Q: The target is the heme utilization protein HutZ from Gammaproteobacteria.

Target sequence: MTNQQQCQAFFASRKSLVLSTYNQAGLIETSAAPFVTDSEGYLYLFISELAQHTQNILGMLSETTTPPFSVSKHNGLVSCLLISDERETEQMFARERLSLQAIPRLVAKKEANYSIVLSLFEQQFGEVVQMLTSLPDFHLVQLTPESGGYVKGFGQAFRFEGCVCHALTPRRR

Starting minibinder: HRRFSPARLRRLLRPFLRFVRRRRRRAKNPAEARRSGESLLYQFLAWFDAFDEDDPDVRRVLREIRR

Co-folded model of the target and the binder:
Amino acid sequence: MTNQQQCQAFFASRKSLVLSTYNQAGLIETSAAPFVTDSEGYLYLFISELAQHTQNILGMLSETTTPPFSVSKHNGLVSCLLISDERETEQMFARERLSLQAIPRLVAKKEANYSIVLSLFEQQFGEVVQMLTSLPDFHLVQLTPESGGYVKGFGQAFRFEGCVCHALTPRRR
Amino acid sequence: HRRFSPARLRRLLRPFLRFVRRRRRRAKNPAEARRSGESLLYQFLAWFDAFDEDDPDVRRVLREIRR
């Protein structure tokens, strides 16, 4: 397998991610969220307003649309980490992992891809998703990857810009 | 504006319990129904990134699932 194919296989094997977001006080908060991907290279979160990371993302998006634009520490980005389980790895420092910075956007219920993406969530996580979609406090968030890194093992680190796992370059010096 | 309101979680647990009860009719036996319902409750709570086993409403729902 090529490095790209191995990265893509790892990415496809993940069902949840570690998410880092800035809260309103400017502090970083780290959480976990289920996610799905589509064939166009986007990630999606389906997250409730009860969760702090949802409030942080909504707050971020409100800032970027309210004139005058404020300069903020997050620069319109959230950070994601996908990492293999410690119990699956003989050497914890060689854990396979994928990190990325992404631009969040709300997907409105009227958009053509809304129901398509929710069906992907249902396929992956089961019928509980049907019940969640009837609740008013859930939001579908599209994440557009901007840049990131892939570590497949000890001494093997790569970076990418744009599409996850595409055009991997070795990390230099 | 409240983010972790116990009243909001309680209101969501009612439709959740109805969902679990409908699904129990498809289980092969009572033990499978209980395990499936417990798994669904933990999945449900995880979607909110809010989990408290000591919450009285969560405990009540869990007891109902286990009966």

A: All structures and outcomes here are predictions, with no experiment behind them.

Q: What does p.Arg3Ala + p.Phe4Arg + p.Leu12Ile + p.Trp47Leu do?

A: The first three sit in binder helix 1 and Trp47 in helix 2. Their contacts are unknown, because the starting design has no reliable placement on the target. The variant ranks worse and is just as uncertainly placed, so the start remains the parent sequence.

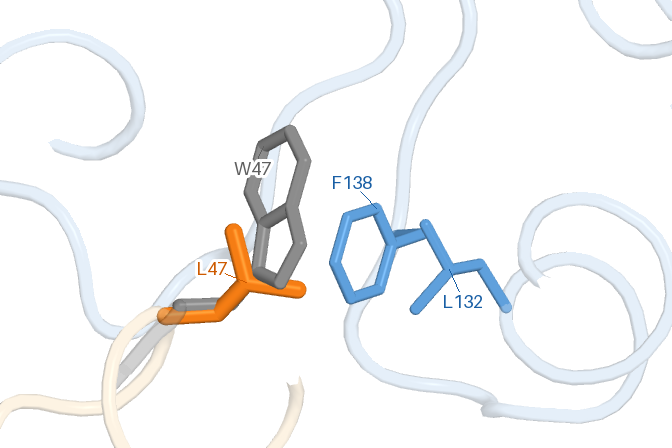
Binder p.Trp47Leu near target Leu132 and Phe138, with the old binder overlaid on the new pose (old side chain gray, new orange, target residues blue). These views use one predicted model apiece and draw its polar contacts as dashes; some don't hold up in repeat predictions, and the text doesn't count them.

Q: And just p.Arg3Ala + p.Phe4Arg + p.Trp47Leu?

A: This is also a predicted loss, again without trustworthy contacts. Keeping binder Leu12 does not rescue the other three mutations.

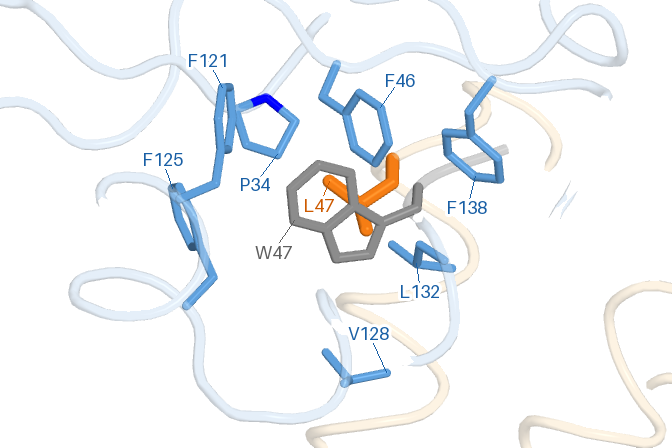
Binder p.Trp47Leu with target residues including Phe121, Phe125 and Leu132.

Q: What about p.Arg3Met + p.Arg8Lys + p.Leu40Pro?

A: These replace two helix 1 arginines and a helix 2 leucine, none with known partners. The design comes out behind in the prediction, its position still unresolved. Proline lacks a backbone NH and may disrupt helix 2.

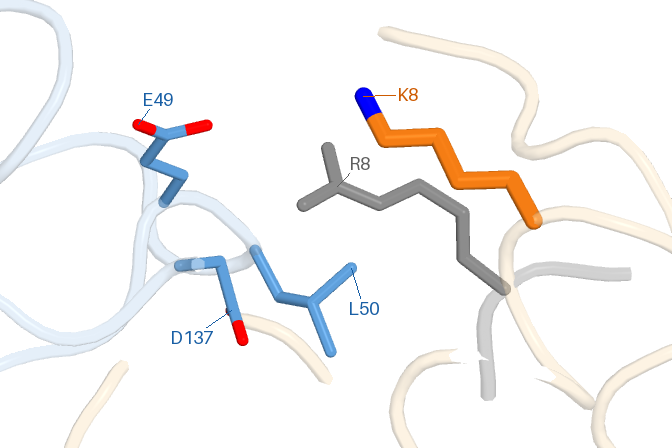
Binder p.Arg8Lys with target Glu49, Leu50 and Asp137.

Q: How does p.Arg3Val + p.Phe4Met + p.Phe19Pro fare?

A: All three lie in helix 1, with no established contacts. Predicted affinity decreases and no dependable pose emerges. A mid-helix proline is a plausible culprit, though it is not tested alone.

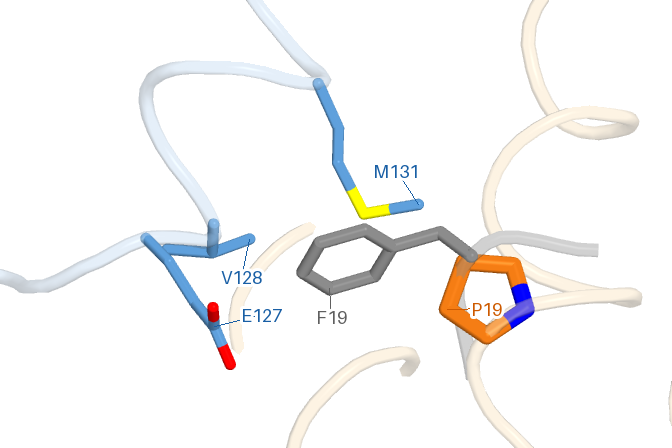
Binder p.Phe19Pro with target Glu127, Val128 and Met131.

Q: What happens with p.Phe4Arg + p.Arg8Gln + p.Phe48Gln?

A: Binder Phe4 and Arg8 are in helix 1 and Phe48 is in the loop after helix 2, their partners undefined. This is a predicted gain and becomes the parent sequence. The binder now settles into place: Arg4 hydrogen-bonds to the backbone of target Leu50, Gln8 rests against that leucine, and Gln48 hydrogen-bonds to target Ser48 while touching Leu50 and Phe138. Polar groups may help fix the orientation, but no single mutation can take the credit.

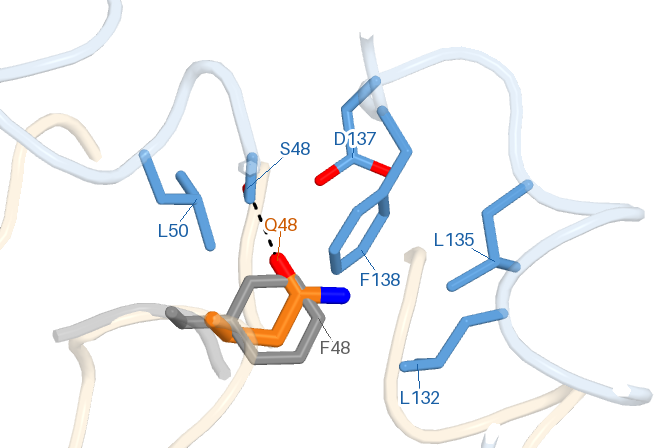
Binder p.Phe48Gln with target residues including Ser48, Leu50 and Phe138.

Q: What comes of p.Gln8Trp + p.Leu12Asn + p.Asp49Trp?

A: Binder Gln8 touches target Leu50, Leu12 meets Leu50, Leu135 and Asp137, and the loop's Asp49 touches Ala51. The variant ranks worse and loses its defined placement. Asparagine probably serves the two target leucines poorly, and the tryptophans may crowd the site.

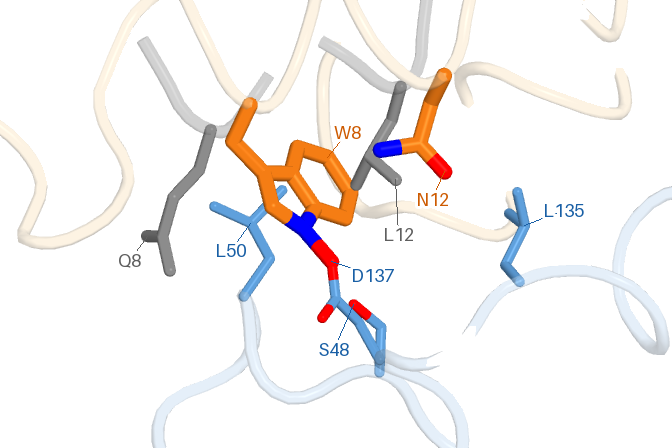
Binder p.Leu12Asn and p.Gln8Trp with target Ser48, Leu50, Leu135 and Asp137.

Q: And p.Phe19His alone?

A: Binder Phe19 lies against Glu127 and Met131 on a target helix. Predicted affinity decreases, and the pose becomes unreliable. Histidine keeps a ring but is smaller and more polar, which suggests that this spot needs a broad hydrophobic face.

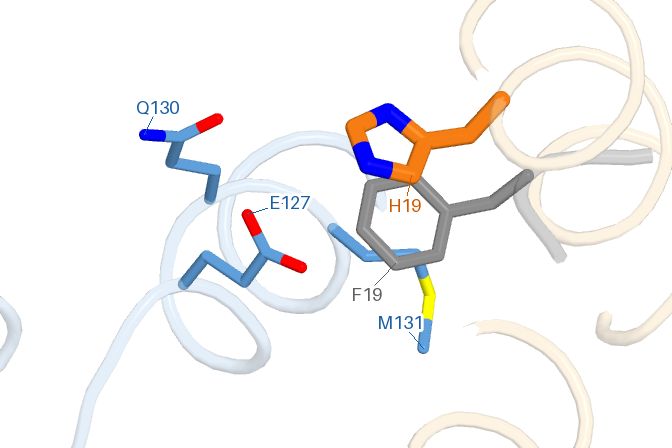
Binder p.Phe19His with target Glu127, Gln130 and Met131.

Q: What about p.Leu12Phe + p.Phe19Leu + p.Phe44Gln + p.Gln48Leu?

A: Binder Leu12, Phe19 and Gln48 have the partners just described, and Phe44 in helix 2 covers target Met131 and Leu132. The result is a large predicted loss, with no credible placement. Removing both aromatic rings around Met131 likely contributes.

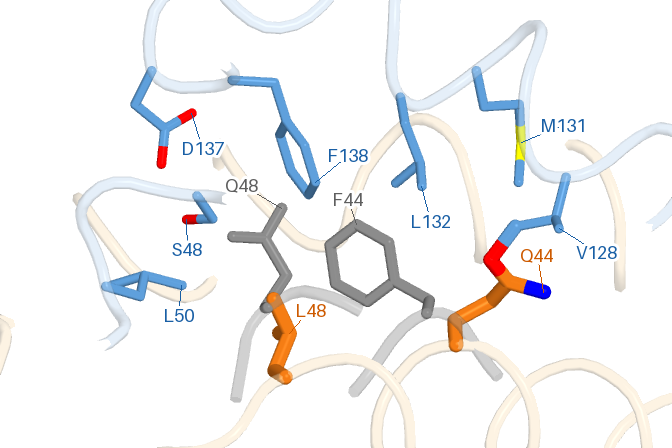
Binder p.Gln48Leu and p.Phe44Gln with target residues including Ser48, Met131 and Phe138.

Q: How does p.Gln8Leu + p.Phe16Asn + p.Phe44Met + p.Asp49Arg do?

A: Binder Phe16, in helix 1, joins Phe44 on target Met131, while Gln8 and Asp49 touch Leu50 and Ala51 respectively. It comes out far behind in the prediction, and its contacts cannot be trusted. Again two rings leave the methionine, a possible shared cause.

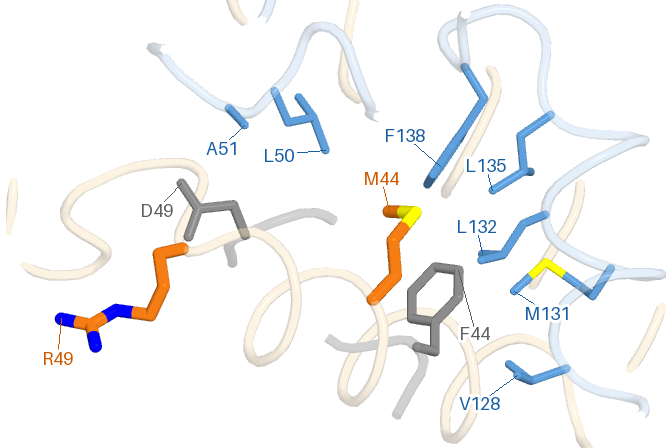
Binder p.Phe44Met and p.Asp49Arg with target residues including Ala51, Met131 and Leu132.

Q: What does p.Gln48Val do?

A: Binder Gln48 hydrogen-bonds to target Ser48 and touches Leu50 and Phe138. Predicted affinity increases, making this the parent sequence. Valine gives up the hydrogen bond but contacts all three residues. A compact nonpolar side chain apparently suits this largely hydrophobic spot better than a flexible amide.

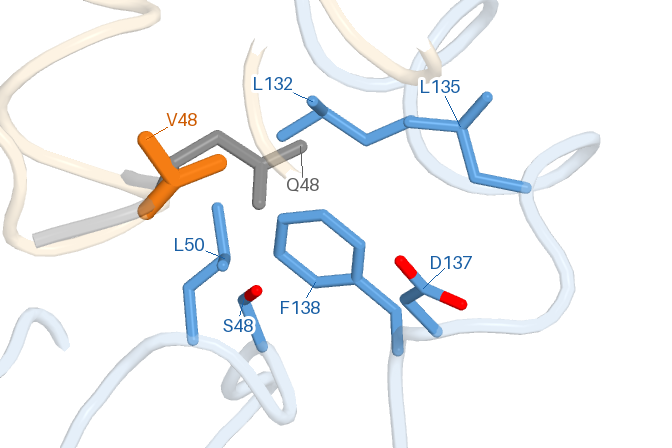
Binder p.Gln48Val with target residues including Ser48, Leu50 and Phe138.

Q: And p.Ser5Arg + p.Pro15Ala + p.Trp47Leu?

A: In helix 1, binder Ser5 has no stable partner and Pro15 touches target Leu135. Trp47 spans target Pro34, Phe46, Phe121, Phe125, Val129, Leu132 and Phe138. The trial ranks better, and all three mutations enter the parent sequence.

The binder shifts. Its Arg5 grazes target Leu50 and Gln55, Ala15 meets Met131, and Leu47 nestles against Phe125, Val128, Val129 and Leu132. Binder Gln8 and Leu12 leave target Leu50, the former hydrogen-bonding to Glu49 and the latter reaching Phe138. Removing proline may steady helix 1, and leucine may permit a better fit. Yet p.Trp47Leu also appears in two earlier losses, so its own effect is uncertain.

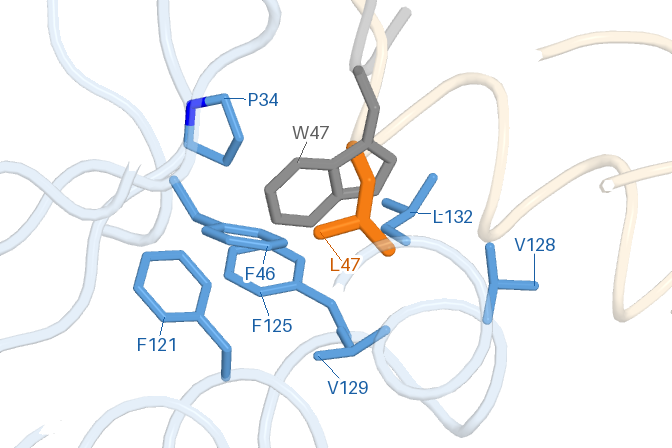
Binder p.Trp47Leu with target residues including Phe125, Val128, Val129 and Leu132.

Q: What follows from p.Leu12Ile + p.Arg23Glu + p.Gln43Asp?

A: Binder Leu12 touches target Phe138. Arg23, in helix 1, forms a salt bridge with Glu127 and a hydrogen bond with Gln130. Gln43, in helix 2, touches Gly126 and Val128 and hydrogen-bonds to the backbone of Glu127 and Val128. Predicted affinity decreases sharply. Ile12 moves to target Leu50, Leu135 and Asp137, Glu23 sits near the like-charged Glu127, and Asp43 retains only Val128. Repulsion and lost hydrogen bonds are likely causes.

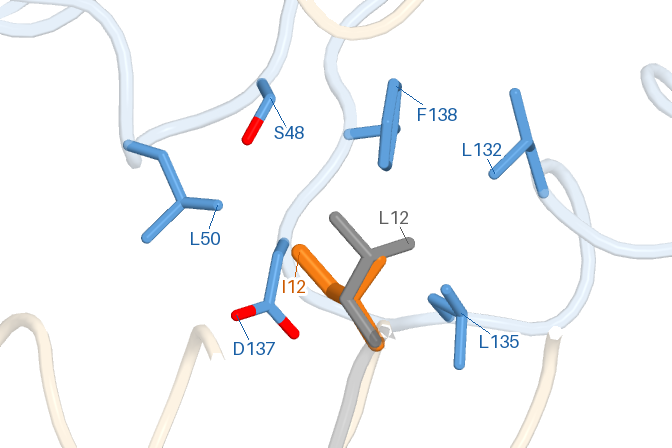
Binder p.Leu12Ile with target residues including Leu50, Leu135, Asp137 and Phe138.

Q: What about p.Phe44Leu alone?

A: Binder Phe44 now lies on target Val128 and Met131. The swap brings a large predicted loss. Leucine touches Leu132 instead, and binder Leu12 and Leu40 lose their contacts too. Hydrophobicity alone seems insufficient here; the ring's size and flatness may hold the surrounding interface in register.

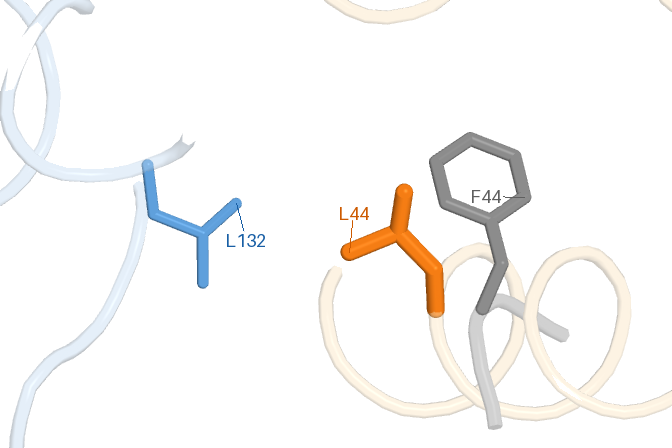
Binder p.Phe44Leu near target Leu132, with the old binder overlaid on the new pose.

Q: How does p.Arg11Tyr + p.Leu40Arg + p.Gln43Val fare?

A: Binder Arg11, in helix 1, forms a salt bridge with target Asp137, Leu40 touches Glu127 and Val128, and Gln43 holds their backbone. This ranks far worse. Tyr11 touches target Leu135, Arg40 pairs with Glu127, and Val43 touches only Val128. The new salt bridge apparently cannot offset losing the old one and the hydrogen bonds, which valine's side chain cannot make.

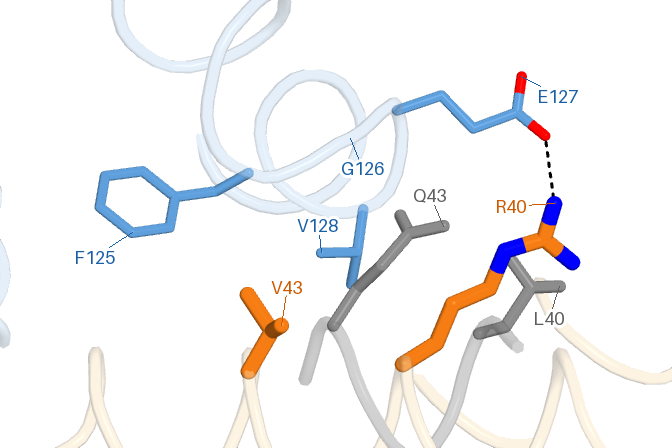
Binder p.Gln43Val and p.Leu40Arg with target Phe125, Gly126, Glu127 and Val128.

Q: And p.Arg5Gln + p.Phe16Ala + p.Arg23Lys + p.Ala50Pro?

A: Binder Arg5 brushes target Leu50 and Gln55, Phe16 covers Met131, Arg23 engages Glu127 and Gln130, and the loop's Ala50 touches Leu50 and Ala51. The design falls far behind in the prediction. In a shifted pose, Gln5 and Ala16 only skim target Leu50 and Met131 respectively, and Pro50 has no lasting contact. Lys23 keeps the salt bridge but not the bond to Gln130. Several weakened contacts probably add up.

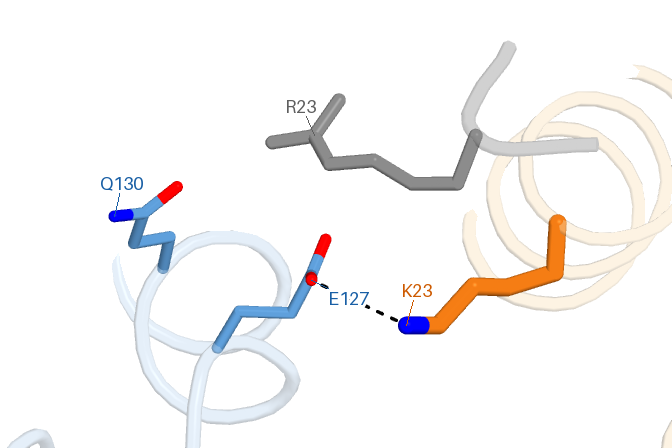
Binder p.Arg23Lys with target Glu127 and Gln130.

Q: What does p.Arg11Gln + p.Leu40Tyr + p.Ala46Tyr do?

A: Binder Arg11 pairs with target Asp137, Leu40 meets Glu127 and Val128, and Ala46, in helix 2, grazes Pro34. It is a large predicted loss. Both tyrosines add packing and hydrogen bonds to the target backbone, Tyr40 at Glu127 and Tyr46 at Ala32, but Gln11 loses the salt bridge and the pose shifts. The bulky rings may gain local contacts at the expense of overall fit.

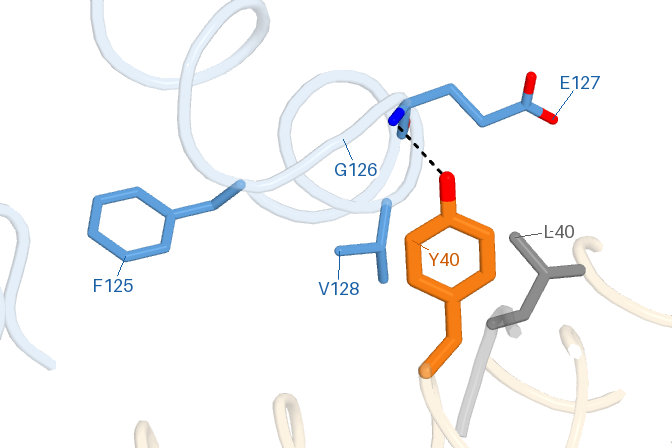
Binder p.Leu40Tyr with target Phe125, Gly126, Glu127 and Val128.

Q: What about p.Phe19Asn + p.Gln43Glu + p.Ala46Lys?

A: Binder Phe19 covers target Glu127, Val128 and Met131, Gln43 bonds to the nearby backbone, and Ala46 lightly touches Pro34. Predicted affinity decreases steeply, leaving no reliable pose. Asparagine removes hydrophobic cover, as histidine does, and glutamate may be repelled by target Glu127.

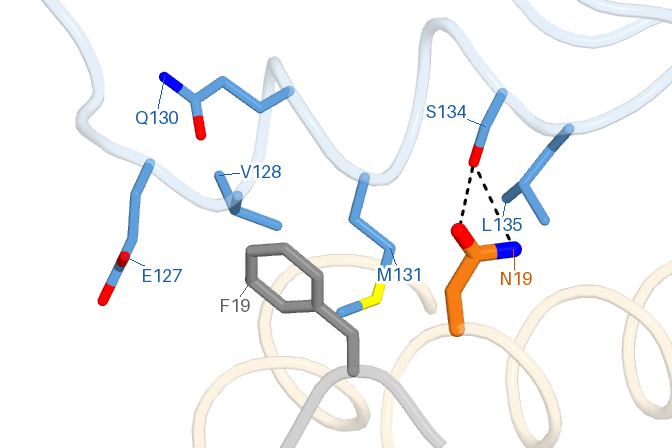
Binder p.Phe19Asn with target residues including Glu127, Val128 and Met131.

Q: And p.Ala46Thr alone?

A: Binder Ala46 has only that faint contact with target Pro34. The variant ranks far worse. Threonine finds no consistent partner, and binder Leu12, Ala15 and Leu40 lose target Phe138, Met131 and Val128 respectively. Why so small a change spreads so far is unclear.

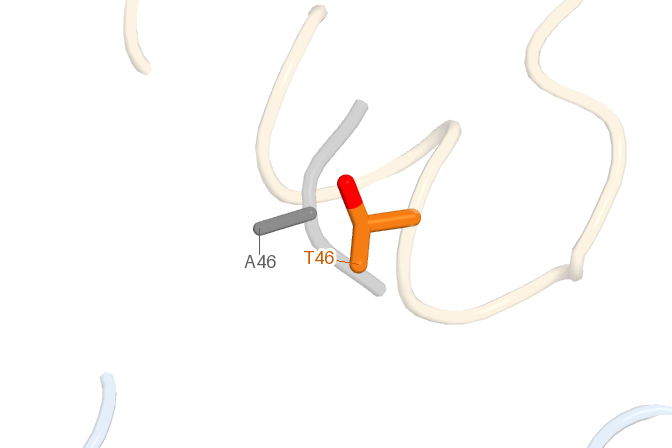
Binder p.Ala46Thr, with the old binder overlaid on the new pose and no target residue close enough to draw.

Q: What happens with p.Arg2Ala + p.Asn29Ser + p.Ala46Thr + p.Phe51Ile?

A: Binder Arg2 in helix 1 and the loop residues Asn29 and Phe51 have no stable target contacts, while Ala46 grazes Pro34. This comes out ahead in the prediction and becomes the parent sequence. Thr46 now rests on target Phe125, and the other three remain unengaged. Since threonine alone is a large predicted loss, the gain depends on at least one companion mutation, in a way the contacts do not explain.

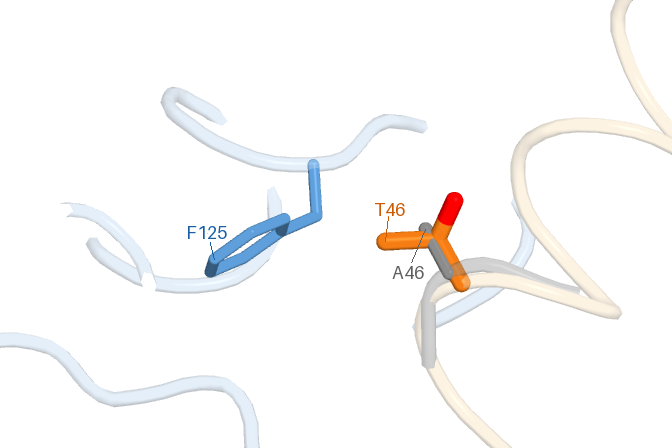
Binder p.Ala46Thr with target Phe125.

Q: Which design is best overall?

A: That last one, which ranks far better than the start and has a confidently predicted interface. It carries p.Arg2Ala + p.Phe4Arg + p.Ser5Arg + p.Arg8Gln + p.Pro15Ala + p.Asn29Ser + p.Ala46Thr + p.Trp47Leu + p.Phe48Val + p.Phe51Ile.

Final sequence: HARRRPAQLRRLLRAFLRFVRRRRRRAKSPAEARRSGESLLYQFLTLVDAIDEDDPDVRRVLREIRR

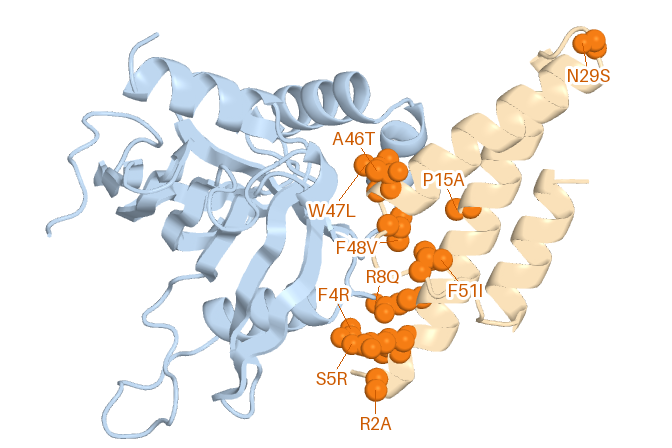
The final complex, with the target pale blue, the binder pale orange and side chains that differ from the start as orange spheres.

Q: What does this target want from a binder?

A: The predictions favor hydrophobic cover over the target's helical stretch from Phe125 to Leu132. Binder Phe16, Phe19 and Phe44 surround target Met131, and single mutations support keeping the rings at 19 and 44. Aliphatic side chains fill in beside them: binder Leu40 and Leu47 on target Val128, and Leu12 and the compact Val48 on Phe138.

At the rim, they favor binder Arg23 facing target Glu127 and Gln130, a neutral Gln43 bonding to the backbone of Glu127 and Val128, and Gln8 reaching Glu49, though that evidence comes from combined mutations.

Designs fare worse with smaller or polar replacements for the central rings, and in combinations that put acids near target Glu127, add prolines to the helices or replace binder Arg11. Binder position 46 calls for caution, since threonine there is favored only alongside other mutations.